# Designing a minibinder for a biotin carboxyl carrier protein

The target is the biotin carboxyl carrier protein subunit of a bacterial acetyl-CoA carboxylase, or possibly one domain of it.

Target sequence: MIRVNSEMAGSVWKLLVAVGDEVAEGADLLLLESMKMEIPVAAPAKGKVAEIRVEEGETVAEGQLLLVLAS

Starting binder: MRERVLARGAELRAFVESPEVRRALGGRARRFVRVLATLDRAEESGLMDYYTDEDLEQWDRLLRKLRATAEEELRRWRRRRAAR

Folding the sequences together gives this model.
Amino acid sequence: MIRVNSEMAGSVWKLLVAVGDEVAEGADLLLLESMKMEIPVAAPAKGKVAEIRVEEGETVAEGQLLLVLAS
Amino acid sequence: MRERVLARGAELRAFVESPEVRRALGGRARRFVRVLATLDRAEESGLMDYYTDEDLEQWDRLLRKLRATAEEELRRWRRRRAAR
């Protein structure tokens, strides 16, 4: 299980994946709005999306768990 | 502070584009490229003229975290290579 935590505070602008999706290493998982820009959050390794812990529009803190990948 | 953010971005770009680091990162290099392209767009569009100190500190913090991540990936890659 691979935890994908936010590296920054911001809000979830767009989810790009759903539970059950297969993702490649480096694939964009979601976009955060921060610093007046859309900042991609990418997969640290290939895997299948097991959980999504955030919703579009939700404000997230630095270090907050966003989603979990099964490898 | 704007100048420091831009310099840190340029330093990170040079680091991740170096041949050994590119090999160490593999597919994960795309994350660094995407974030650095975002910083470039903010600069090129004039958006940085509207940044608060908080915006600039968040960029600086993100770039420092990304540099630390790339350095750790290089260390892990070197260990794997040495063990073969």

All structures and outcomes here are predictions from a structural model, and none has been checked by experiment.

## Helix 4 and the loop before it

Should we expect the binder swaps Y50F and Q58A to leave binding intact, or change it? Leave it intact, the prediction says. Loop position 50 only grazes target K36 with either ring. On helix 4, A58 loses glutamine's hydrogen bond to target S34 but still rests against M35, so that bond seems dispensable. The starting design remains the running best.

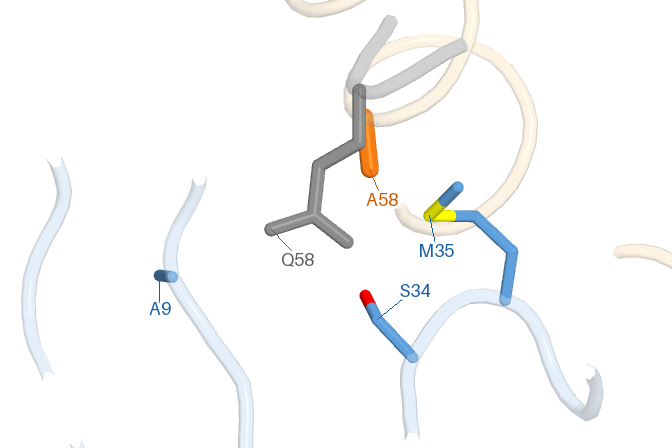
Q58A beside target A9, S34 and M35, with the old side chain gray, the new one orange and target residues blue. Throughout, dashed lines are the polar contacts of just the one model drawn; the text counts only contacts that most of the models share.

True or false: D55E with T69R makes a weaker binder. False; predicted binding barely shifts, and neither swap is kept. E55 retains the salt bridge to target K36 and lies against it as well as M35. R69 forms a salt bridge with target E7, which threonine hardly reached, while binder R31 loses contact with target A42. New contacts need not add up to a gain.

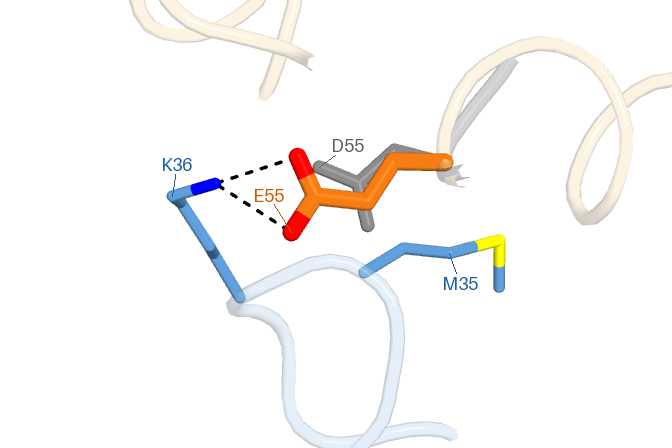
D55E beside target M35 and K36.

Does L62M leave binding intact? No, it is predicted to impair binding severely. Binder L62 sits against target M8, whereas the mutant cannot be placed reliably on the target. Both side chains are hydrophobic, so the site probably depends on leucine's particular shape.

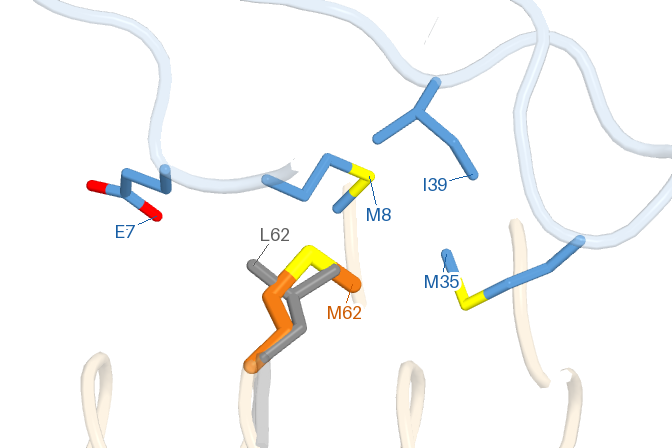
L62M among target E7, M8, M35 and I39.

If L47I and D55E were adopted, would they be worth keeping? Yes, predicted binding improves, and this mutant becomes the running best. In the loop, I47 keeps leucine's contact with target K36 but gives up M37, and E55 again lies along K36. Binder G27 gains a backbone hydrogen bond to target E25, while binder K65 stops pressing against target E62. D55E brought no gain alongside T69R, which hints at a role for I47, but neither swap is tested alone.

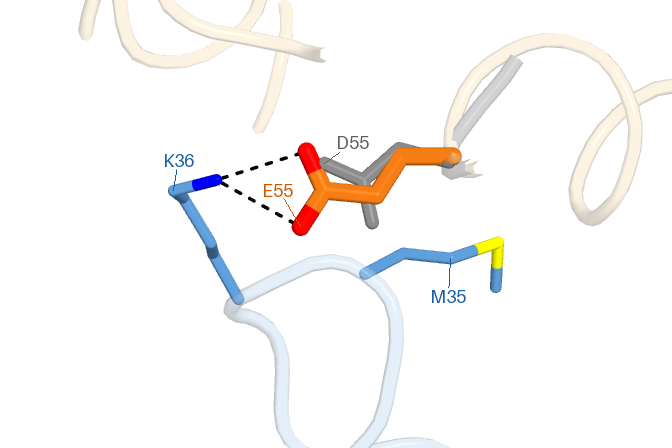
D55E with target M35 and K36.

## Helix 3 and neighbouring positions

Should we expect R34Y with K65E to change binding? Yes, much for the worse in the prediction, with no trustworthy bound arrangement. In the running best, R34 forms a salt bridge with target D28, and K65 with target E62. The mutant removes both positive charges and brings an acid close to target E7 and E62. Charge mismatch is a plausible cause, though the blame cannot be divided.

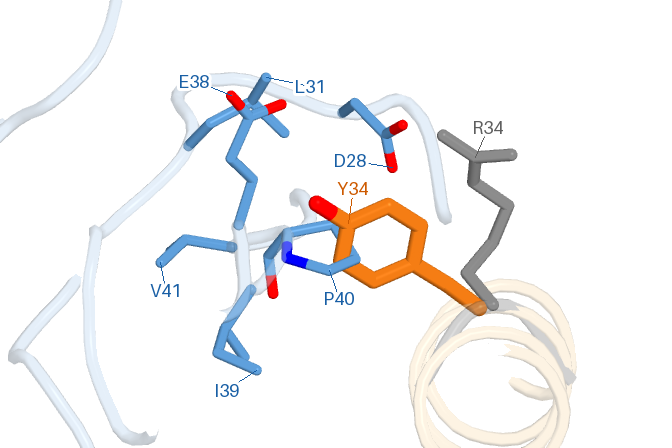
R34Y, with the mutant laid onto the earlier design's pose, near target D28, E38, I39 and P40.

True or false: T38V weakens the binder. False, it is predicted to bind more strongly, and V38 joins the running best. Threonine touches target M37; valine keeps that contact and adds I39. A methyl replaces a hydroxyl with little change in size, which likely suits these hydrophobic neighbours.

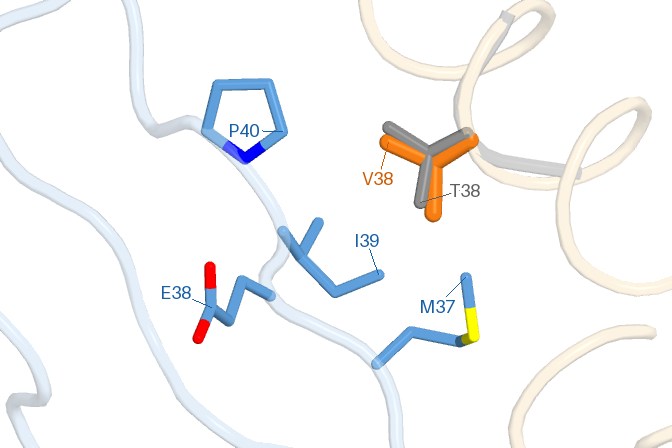
T38V beside target M37, E38, I39 and P40.

Do R31L and V35T leave binding intact? No, predicted binding falls, and both are dropped. L31 exchanges a salt bridge with target E7 for contacts with P40 and A42. T35 still brushes target P40 but loses valine's faint touch on I39. Binder K65 gains a salt bridge to E7, and binder Y50 a backbone hydrogen bond to target K36. The cost may come from leucine's bulk or from a hydroxyl near nonpolar residues.

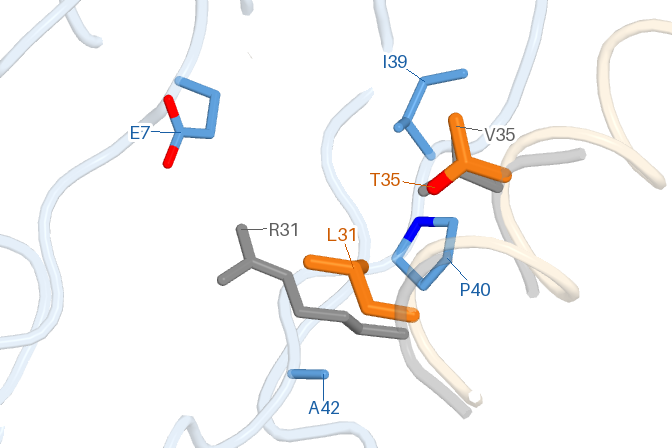
R31L and V35T with target E7, I39, P40 and A42.

Would Y50D be worth keeping? Not especially; computed binding barely changes, so tyrosine stays. Despite its opposite charge, aspartate only skims target K36, as tyrosine does. A salt bridge appears between binder R30 and target D28 without evident benefit.

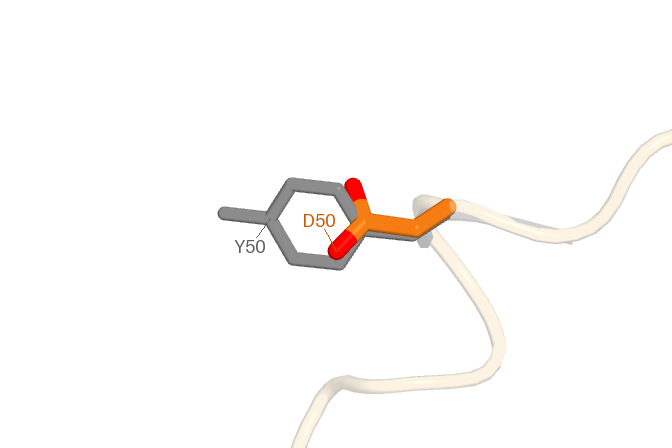
Y50D, with no target residue close enough to be drawn.

## The helices facing target E7 and the methionines

Should we expect K65L and L66P to leave binding intact, or change it? Change it, with a large predicted loss. Binder K65 makes a hydrogen bond to the backbone of target E7 and a salt bridge with E62; leucine makes neither. P66 loses a faint contact with E7, and binder R28 loses its salt bridge to target E25. Proline may also distort helix 4, so the missing charge need not be the whole cause.

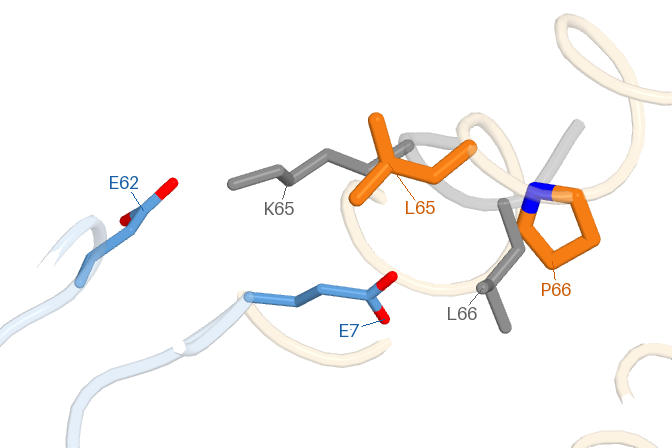
K65L and L66P near target E7 and E62.

True or false: Q58L with K65H makes a weaker binder. True, according to the prediction. L58 touches target M35 just as glutamine does. H65 can still hydrogen-bond to target E7, but the salt bridge to E62 is gone. The shorter, mostly neutral histidine is the likelier culprit, although this mutant does not isolate it.

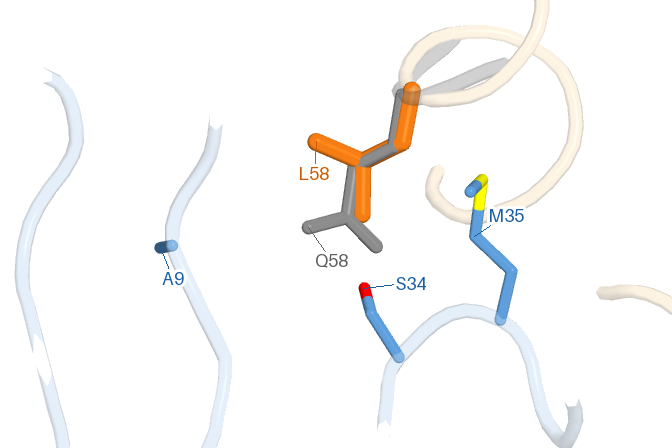
Q58L beside target A9, S34 and M35.

Does R34N with A42Y leave binding intact? No, predicted binding drops sharply, and no dependable complex emerges. Asparagine cannot replace arginine's salt bridge to target D28, and tyrosine may be too large where binder A42 meets target M37. Either could be responsible, and the running best stands.

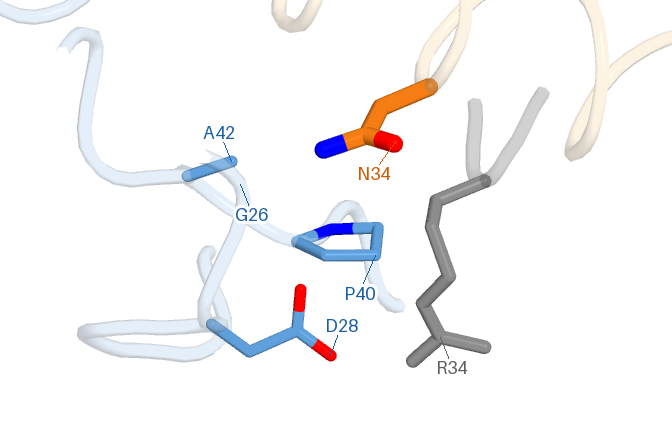
R34N near target G26, D28, P40 and A42.

If L62V were adopted, would it be worth keeping? No, modelled binding declines steeply. Valine still touches target M8, but the hydrogen bonds from binder G27 to target E25 and from binder K65 to target E7 disappear. Perhaps the shorter side chain changes how the binder sits. Taken with L62M, this suggests that hydrophobicity alone is not enough here.

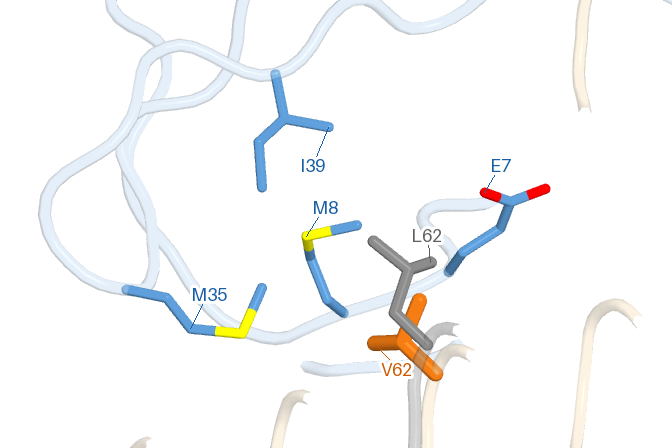
L62V among target E7, M8, M35 and I39.

Should we expect V35W with W59G to change binding? Yes, for the worse, as predicted. Binder W35 reaches target E7, M8 and I39 and hydrogen-bonds to E7, where valine hardly touched the target. But G59 gives up the original tryptophan's close fit against target M35 and I39, and binder G27 and R28 lose contacts with target E25. The new ring and gains elsewhere apparently cannot compensate, and glycine may also loosen helix 4.

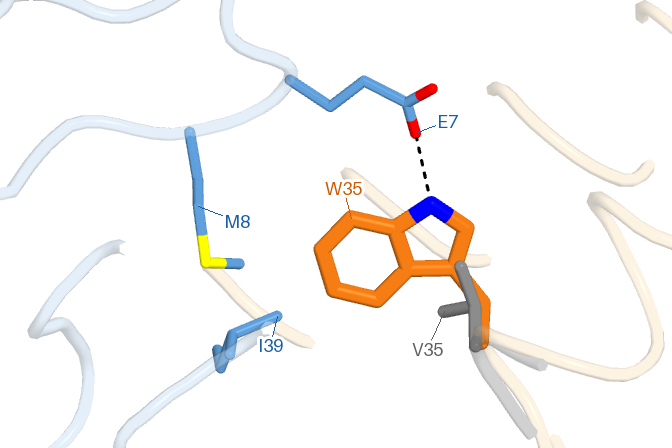
V35W, with the old binder laid onto the new pose, beside target E7, M8 and I39.

True or false: Q58M weakens the binder. False; its computed binding hardly moves, and Q58 stays. Methionine keeps the contact with target M35 and adds A9, while binder R30 trades a contact with target G26 for a salt bridge with D28. Position 58 again looks tolerant.

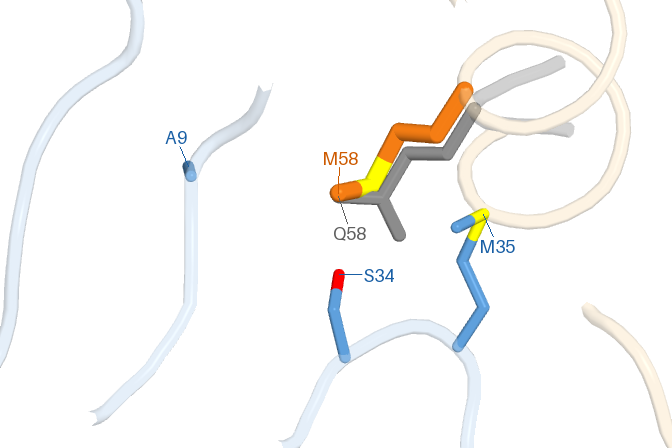
Q58M beside target A9, S34 and M35.

## The rim of the interface

Do R31G and T69K leave binding intact? Yes, and they are predicted to improve it, so both enter the running best. G31 surrenders the salt bridge to target E7 and only grazes G26 and A42. On helix 4, K69 forms a salt bridge to E7, which threonine scarcely reached, and K65 forms one in place of its hydrogen bond to the E7 backbone. Binder R30 also pairs with target D28. E7 may be better served from helix 4 once position 31 is small, but neither swap can claim the credit alone.

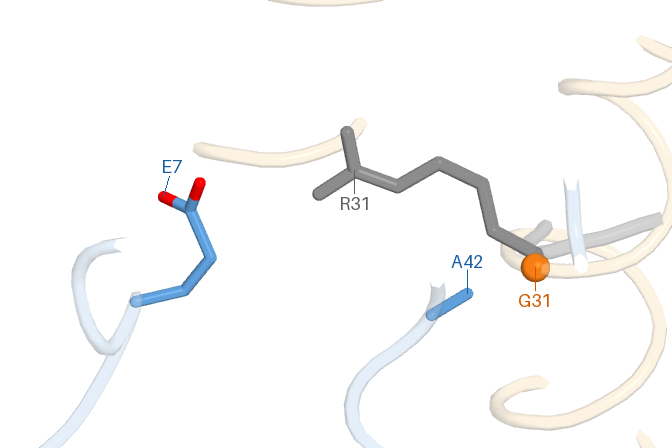
R31G near target E7 and A42.

Would S45T and R84Q be worth keeping? Not especially; predicted binding is about the same, and they are left out. Neither binder position holds a lasting contact with the target before or after. Binder I47 picks up target M37, to no clear effect.

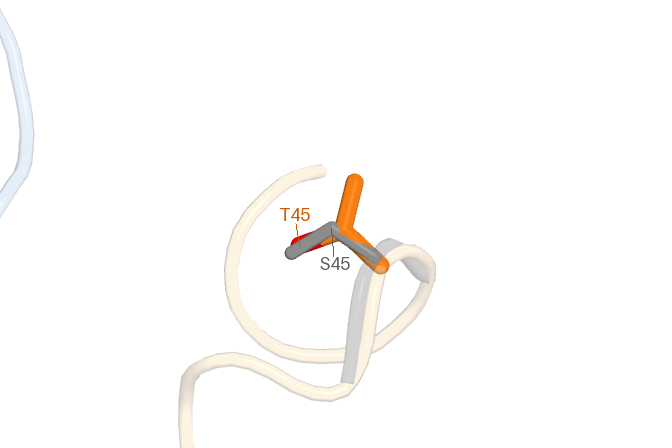
S45T, with no target residue close enough to be drawn.

## The whole interface

The best design carries R31G, T38V, L47I, D55E and T69K, and is predicted to bind far better than the start.

Final binder: MRERVLARGAELRAFVESPEVRRALGGRARGFVRVLAVLDRAEESGIMDYYTDEELEQWDRLLRKLRAKAEEELRRWRRRRAAR

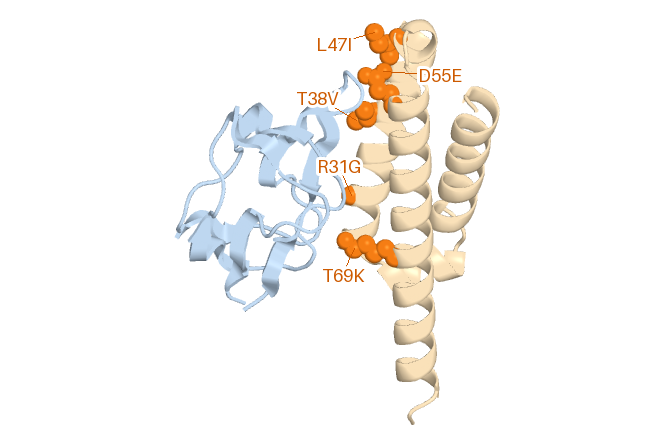
The final complex, with the target pale blue, the binder pale orange and side chains that differ from the start as orange spheres.

What does this target want from a binder? The predictions favor a closely fitted hydrophobic centre: binder L62 against target M8, W59 against target M35 and I39, V38 against target M37 and I39, and A42 against target M37. Beside it, binder I47, Y51 and E55 surround the target's M35 and K36, with Y51 hydrogen-bonding to the backbone and E55 supplying the negative charge.

Around that centre, they favor long, positive side chains facing the target's acids: binder R30 and R34 at D28, R61 and K65 at E62, and K65 and K69 at E7. The backbone of binder G27 and R28 holds target E25. Binder positions 45, 50, 58 and 84 look permissive, and position 31 can be glycine when K69 is present.

The predictions argue most directly against replacing binder L62, even conservatively. With less certainty, because the swaps came in pairs, they also disfavor removing the charge at 34 or 65, putting a large ring at 42, replacing W59 with glycine, combining L31 with T35, and introducing proline into helix 4.